Q: A leucine sits midway along a strand of the target, prefoldin subunit alpha from Candidatus Naiadarchaeales. How does this 94-residue minibinder meet it?

Target: MAKEHKKSEKPHSEEEKFQRKYMEYNLYRNQMQGFSEELSTIAETARAMNTARETLENFDKLKENPDVLIPIGAQTFAHAKITDLKNVLVNVGANTILKKDVPKALETISNQLKELEEARTKIETNMKELAEKMEEMEPELEEYAAKLRGKEK

Starting binder: SDPDAEATYTFEFTVPAGDDTVDALAEAASAAAARRGLDLDAEDVYVVLPMGSGPDADLNLLFPLPDDPDRVVQVRLRRLSPDRWRAEANVYRQ

This is the structural model for those sequences.
Amino acid sequence: MAKEHKKSEKPHSEEEKFQRKYMEYNLYRNQMQGFSEELSTIAETARAMNTARETLENFDKLKENPDVLIPIGAQTFAHAKITDLKNVLVNVGANTILKKDVPKALETISNQLKELEEARTKIETNMKELAEKMEEMEPELEEYAAKLRGKEK
Amino acid sequence: SDPDAEATYTFEFTVPAGDDTVDALAEAASAAAARRGLDLDAEDVYVVLPMGSGPDADLNLLFPLPDDPDRVVQVRLRRLSPDRWRAEANVYRQ
């Protein structure tokens, strides 16, 4: 008997239906914000990869053991020499750093940039689909909001 | 323009596109700077990394000025055409 009580919630009031629909809409908005943050991260990562690619493409303009200024963070540079213009170390995964010659490093960066473009496209597609769902919900939500404020329809 | 610079020089020079090593660019920039009264030593230069990544410069060079150790010159190089370059040289007291 205690487990068979009827919930008074089975017939939902207009206000409860609005609240559920509005919570669903806000969930979609939060998902959209998450996708937007992913796009920003992809753009920043691609920018960093292109900076590395452009530097490596210009290595053939340098003499052996060139004097350079290397960034160490916070717009601060250290005096250094590049002792190996033929090979670089590339992080090919979170915990794996491999020595690659410059042509192979450029190929690795190019492949990673292609993967980022594919991820960007997938996220943009998901955002478009989610935006369409939200647009379908907006007229009904606006109508209910107007009724709750005491405005027609 | 940099408000912290003591002096700024802007000039152009040419280096053939097939021979545009950093050493060739530094030498040509030094020769052009000398005509403006700015003495740069093309063999005492640092290349600022990363290369080729600035919106206003293709290369950034730093000249320590061994005959004037209280100063340094940063030269921003921008390619205008295959053989033509523009330099903005800023002189700083350190």
């Amino acid at each position: 008997m205690a487990k068979e009580h009827k919930k008074s919630e089975k017939p939902h009031s207009e206000e409860e239906k609005f609240q559920r629909k509005y919570m669903e809409y806000n969930l979609y908005r939060n998902q959209m914000q998450g996708f937007s943050e992913e796009l920003s991260t992809i753009a920043e990562t691609a920018r960093a990869m292109n900076t590395a690619r452009e530097t490596l493409e210009n290595f053939d303009k340098l003499k052996e053991n060139p004097d350079v200024l290397i960034p160490i963070g916070a717009q601060t540079f250290a005096h250094a020499k590049i002792t190996d213009l033929k090979n670089v170390l590339v992080n090919v995964g979170a915990n794996t750093i491999l020595k690659k010659d410059v042509p192979k490093a450029l190929e690795t960066i190019s492949n990673q940039l292609k993967e980022l473009e594919e991820a960007r496209t997938k996220i943009e597609t998901n955002m478009k689909e989610l935006a369409e769902k939200m647009e379908e919900m907006e007229p009904e939500l606006e109508e209910y909001a107007a009724k709750l404020r005491g405005k027609e329809k | 323009s940099d408000p912290d610079a003591e002096a700024t020089y802007t000039f152009e020079f040419t280096v053939p596109a097939g021979d545009d090593t950093v050493d060739a660019l530094a030498e040509a920039a030094s020769a052009a700077a000398a005509r403006r009264g700015l003495d740069l030593d093309a063999e005492d230069v640092y290349v600022v990394l990363p290369m080729g990544s600035g919106p206003d410069a293709d290369l950034n060079l730093l000249f320590p000025l061994p005959d004037d150790p209280d100063r340094v010159v940063q030269v921003r190089l921008r390619r205008l055409s295959p053989d033509r370059w523009r330099a903005e040289a800023n002189v700083y007291r350190q």

A: These structures are computed, so every effect on binding is a prediction rather than a measurement. That leucine, Leu69, forms backbone hydrogen bonds with binder Val47 and Leu49, pairing the target strand with the binder's second strand. The following binder loop lies along a target helix, and binder Val22 meets that helix's end.

Q: What does the first round, T21Q+Y46N, do?

A: It comes out behind the start in the prediction. Binder Thr21, in a loop, only grazes target Lys61, but binder Tyr46, on the second strand, rests against target Asp67, Val68, Leu69 and His79. The variant has no reliable placement. Losing the broad ring is a plausible cause, though neither substitution is isolated.

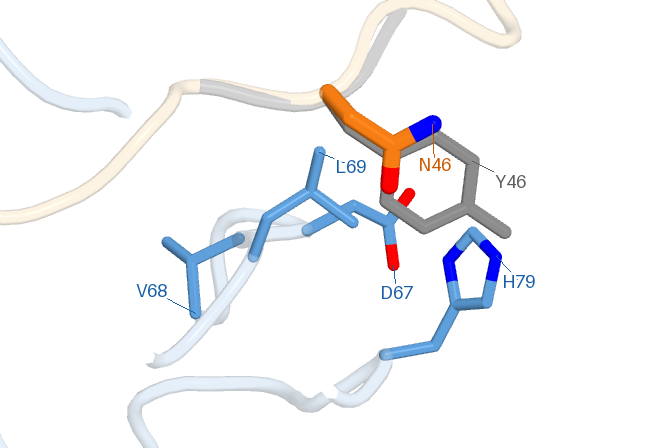
Y46N is shown with the old side chain gray, the new one orange, and target Asp67, Val68, Leu69 and His79 blue. The close-ups each come from a single predicted structure, whose polar contacts are dashed; the text follows the consensus of the predictions, so the two can differ.

Q: And G52A?

A: It is computed to be favorable and becomes the current lead. The binder's loop glycine only skims target Glu54 and Asn58. Alanine settles against target Thr51 and Glu54, and binder Met51 gains a backbone hydrogen bond to target Asn58. The methyl may fill a small gap in this setting.

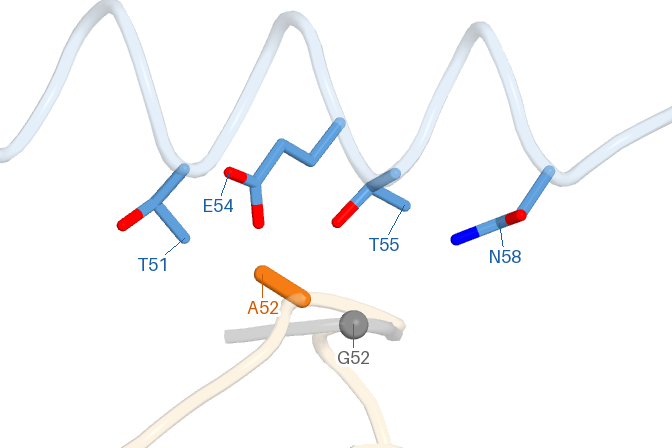
G52A is shown with target Thr51, Glu54, Thr55 and Asn58.

Q: What about M51F+P69D?

A: That is expected to hurt badly. Binder Met51 lies against target Thr55, Asn58 and Leu62, while binder Pro69, in another loop, has no lasting contact. No dependable pose emerges, so the fault could lie with the stiffer ring or with a loop loosened by losing proline.

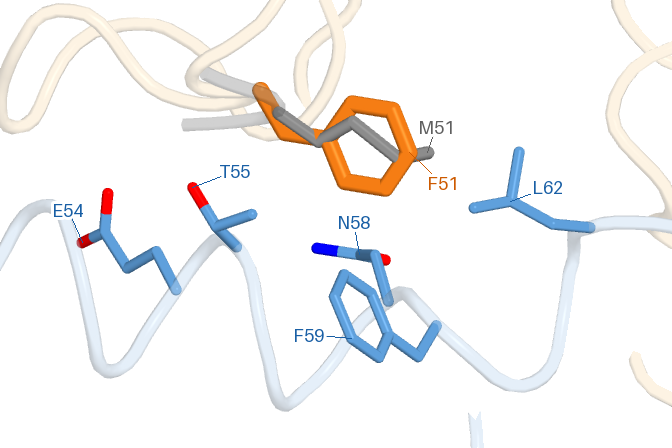
M51F appears beside target Thr55, Asn58, Phe59 and Leu62.

Q: How does T21L+Y46A fare?

A: It falls far behind in the prediction, without a trustworthy pose. Binder position 21 has little contact to lose, but alanine at 46 cannot span the target strand as tyrosine does. That again suggests the ring matters, although position 21 changes too.

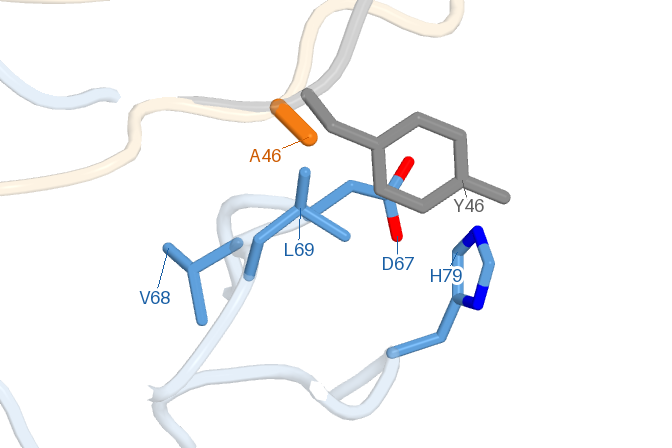
Y46A is overlaid on the earlier pose near target Asp67, Val68, Leu69 and His79.

Q: And M51F+L62E?

A: It comes out about level in the prediction, so the current lead stays. Binder Phe51 covers the same target residues as methionine, and binder Glu62, on the third strand, still touches target Leu69. Binder Pro50 gains contact with target Pro71, while binder Ala52 loses its packing. Phenylalanine seems tolerable here, which casts suspicion on P69D in the earlier pair.

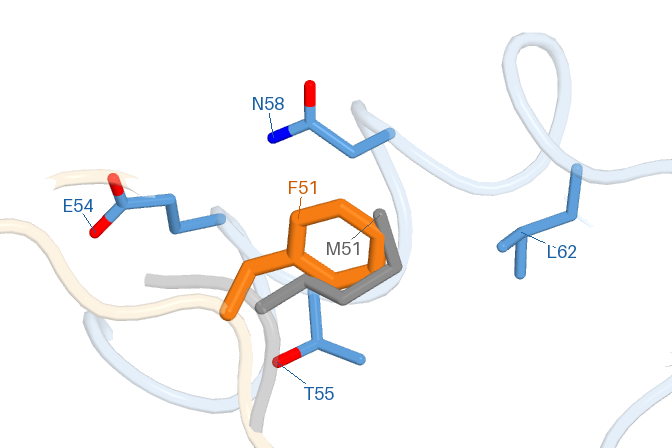
M51F is drawn with target Glu54, Thr55, Asn58 and Leu62.

Q: What happens with L49E+R79N?

A: It is computed to be strongly unfavorable, with no reliable placement. Binder Leu49, just past the second strand, leans on target Val68, a greasy spot where a charge is probably costly. Removing Arg79 from the binder's fourth strand might ease repulsion from target Lys61, but no net benefit shows.

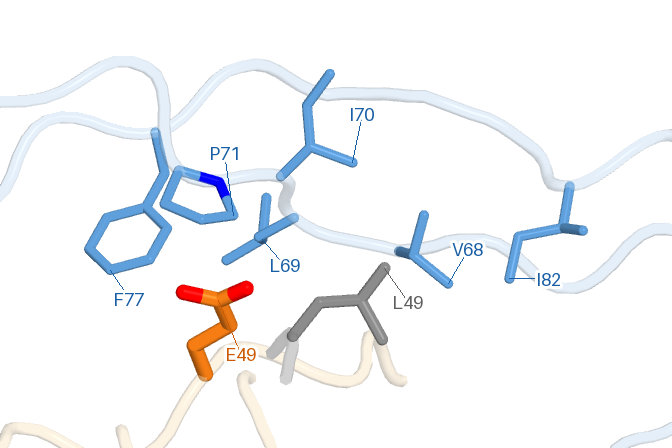
L49E is overlaid on the earlier pose among target Val68, Leu69, Ile70 and Ile82.

Q: What about T21R+V48Y?

A: It comes out far ahead in the prediction and becomes the current lead. On the binder's second strand, Val48 touches only target Phe77 in the previous lead, whereas Tyr48 reaches Leu69 too, plausibly covering more hydrophobic surface. Binder Arg21, like threonine, only brushes target Lys61, but its neighbor Asp20 now presses against that lysine. The credit cannot be divided between the substitutions.

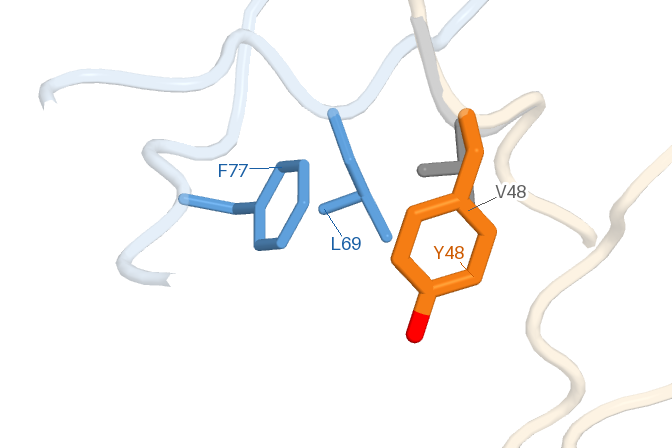
V48Y is shown with target Leu69 and Phe77.

Q: And R21F+V22K?

A: The pair is expected to hurt greatly, and no dependable pose appears. Val22, in the binder's first helix, makes a backbone hydrogen bond with target Lys61 and nestles against target Lys61 and Leu62. Lysine would bring positive charge beside a lysine and a leucine, a likely mismatch. Losing binder Arg21 may also contribute.

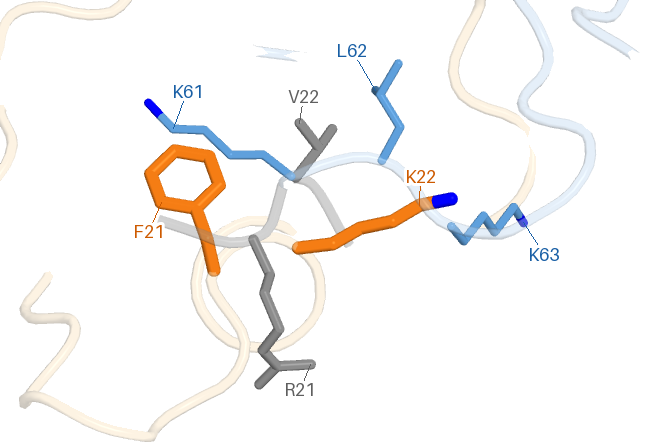
R21F+V22K is overlaid on the earlier pose beside target Lys61, Leu62 and Lys63.

Q: How about Y46K+P50V?

A: It lands far behind in the prediction, with its placement uncertain. The binder gives up both the ring lying across the target strand and the loop proline resting on target Thr51. Lost packing or lost loop rigidity could be responsible.

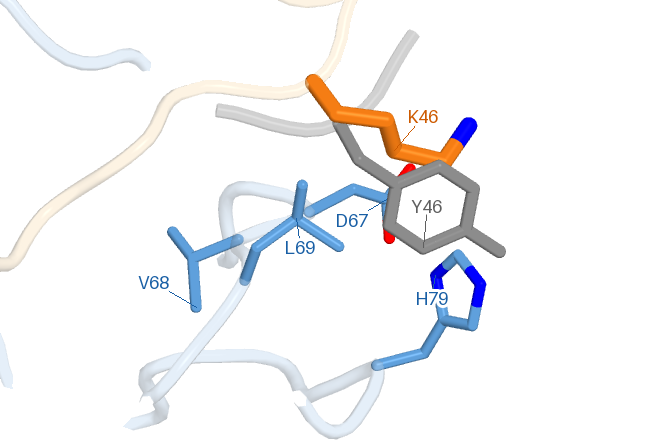
Y46K appears with target Asp67, Val68, Leu69 and His79.

Q: What does L49I+S53R do?

A: It is computed to be unfavorable. Binder Ile49 keeps leucine's contacts and adds target Ile70. In the same loop, Arg53 forms a salt bridge with target Glu54, replacing serine's hydrogen bond to Glu57. Elsewhere, binder Val22 stops packing against target Lys61. These mixed changes do not clearly explain the decline.

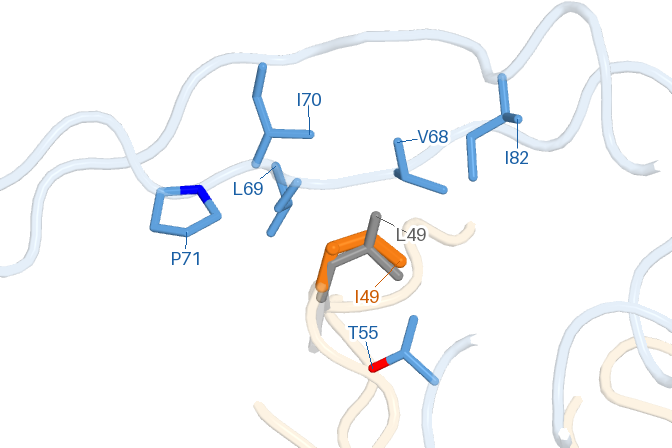
L49I is drawn among target Val68, Leu69, Ile70 and Ile82.

Q: And R21K+Y46L?

A: That is expected to hurt severely. Binder Leu46 still touches target Leu69 and His79 but loses Asp67 and Val68. Binder Lys21 gains contact with target Lys61 and a hydrogen bond to the Asp60 backbone, yet binder Asp20 and Val22 lose their packing against target Lys61 and Leu62, respectively. Either substitution could be costly.

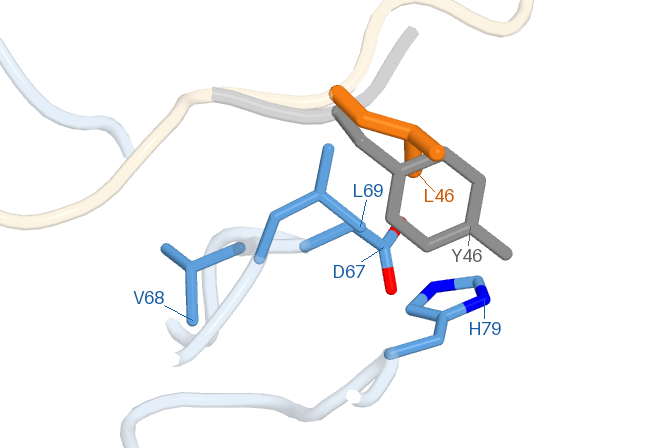
Y46L is shown beside target Asp67, Val68, Leu69 and His79.

Q: What about R21I alone?

A: It comes out far behind in the prediction. The binder adopts a different pose, with Ile21 against target Leu27 and Tyr28 instead of near Lys61. A hydrophobic side chain on this loop may favor a competing patch.

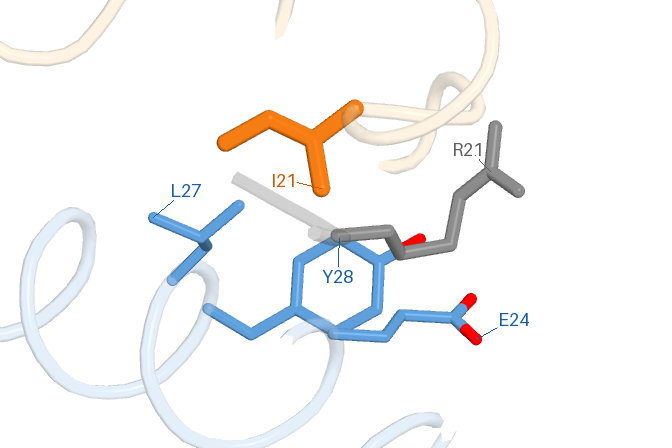
R21I is shown near target Glu24, Leu27 and Tyr28, with the old binder laid onto the new pose.

Q: And the reversal, A52G?

A: It is computed to be roughly neutral, and the current lead keeps alanine. Glycine loses the backbone hydrogen bond to target Asn58, and binder Ser53 loses contacts with target Glu54 and Glu57. Alanine's earlier advantage apparently depends on the surrounding sequence.

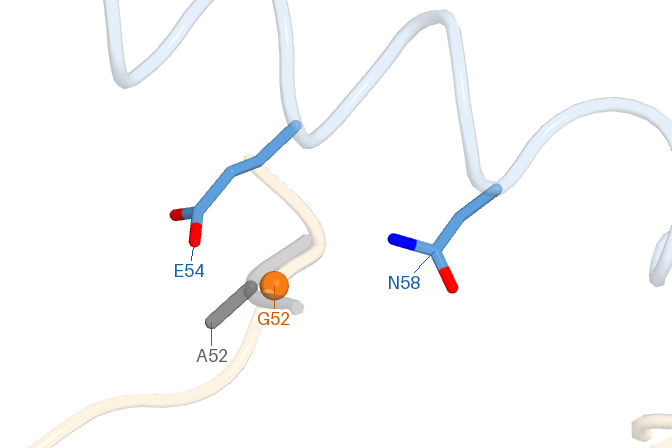
A52G appears with target Glu54 and Asn58.

Q: How does L65M+P66L fare?

A: It is expected to help, and both substitutions join the current lead. Neither binder loop position touches the target steadily, before or after. Binder Met51 regains packing against target Thr55 and a backbone hydrogen bond to Asn58, while binder Ala52 and Ser53 lose contacts. The effect may be indirect, but the contacts do not settle it.

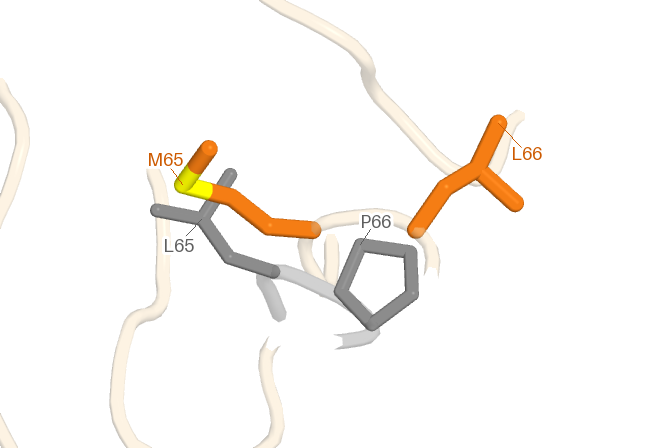
L65M+P66L is shown with no target residue close enough to draw.

Q: What does R21N do?

A: It comes out behind in the prediction. Binder Asn21 sits more closely against target Lys61 than arginine does, but binder Asp20 loses its packing on that lysine and Val22 loses target Leu62. Arginine may serve mainly by keeping its neighbors positioned.

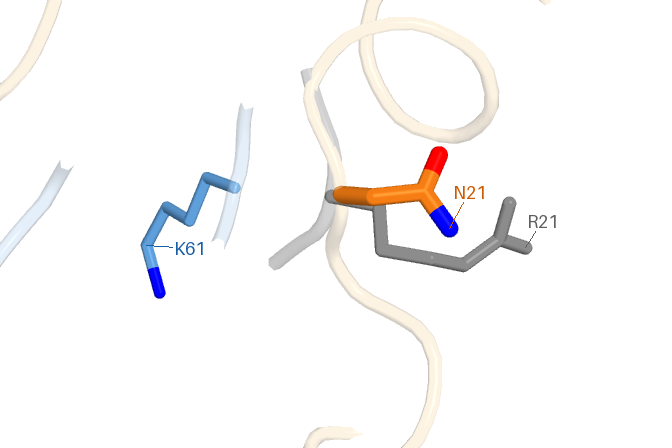
R21N is drawn beside target Lys61.

Q: What about D23R+L49K?

A: It is computed to be strongly unfavorable, so the current lead stands. Asp23, in the binder's first helix, only grazes target Lys63, while binder Leu49 rests on target Val68 and pairs with the backbone of target Leu69. The variant cannot be placed reliably. Lysine at 49, like glutamate earlier, probably suits that hydrophobic spot poorly, though binder Arg23 could also repel target Lys63.

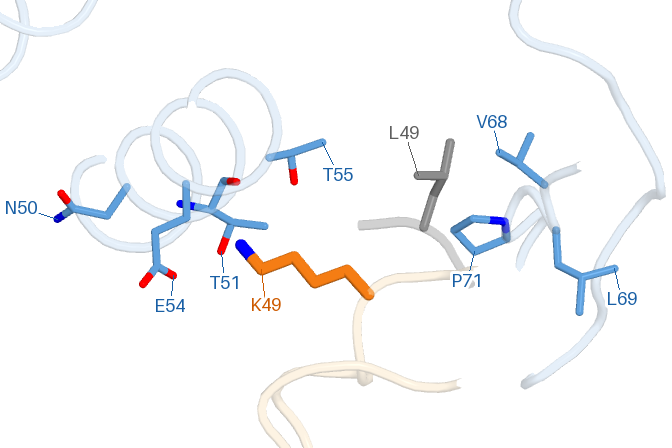
L49K is overlaid on the earlier pose near target Thr51, Thr55, Val68 and Leu69.

Q: Which design is best overall?

A: The one carrying T21R+V48Y+G52A+L65M+P66L, which comes out far ahead of the start in the prediction and has a confidently modeled interface.

Its sequence is: SDPDAEATYTFEFTVPAGDDRVDALAEAASAAAARRGLDLDAEDVYVYLPMASGPDADLNLLFPMLDDPDRVVQVRLRRLSPDRWRAEANVYRQ

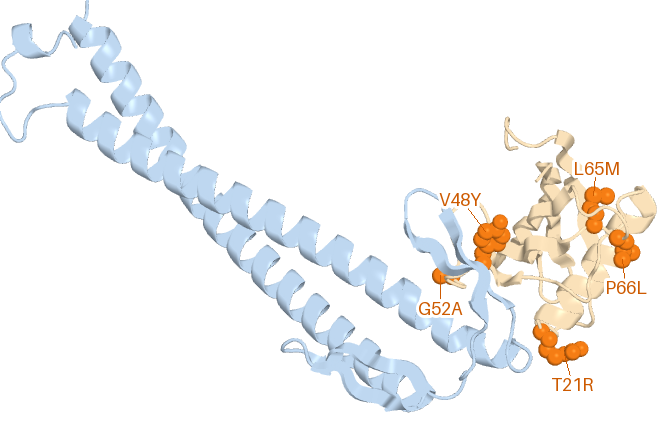
The whole final complex shows the target in pale blue, the binder in pale orange, and side chains that differ from the start as orange spheres.

Q: So what does this target want from a binder?

A: The predictions favor a strand whose backbone pairs with target Asp67 and Leu69, carrying tyrosines at binder positions 46 and 48 and followed by leucine at 49. Those side-chain preferences rest on paired substitutions. Along the target helix, the predictions favor a large hydrophobic residue at binder position 51, with a small one at 52. Near target Lys61 and Leu62, they favor binder Val22 for packing, Asp20 for a salt bridge to the lysine, and Arg21 between them despite its scant contact. They argue against isoleucine or asparagine at 21 and, less directly, against removing the ring at 46 or placing a charge at 22 or 49.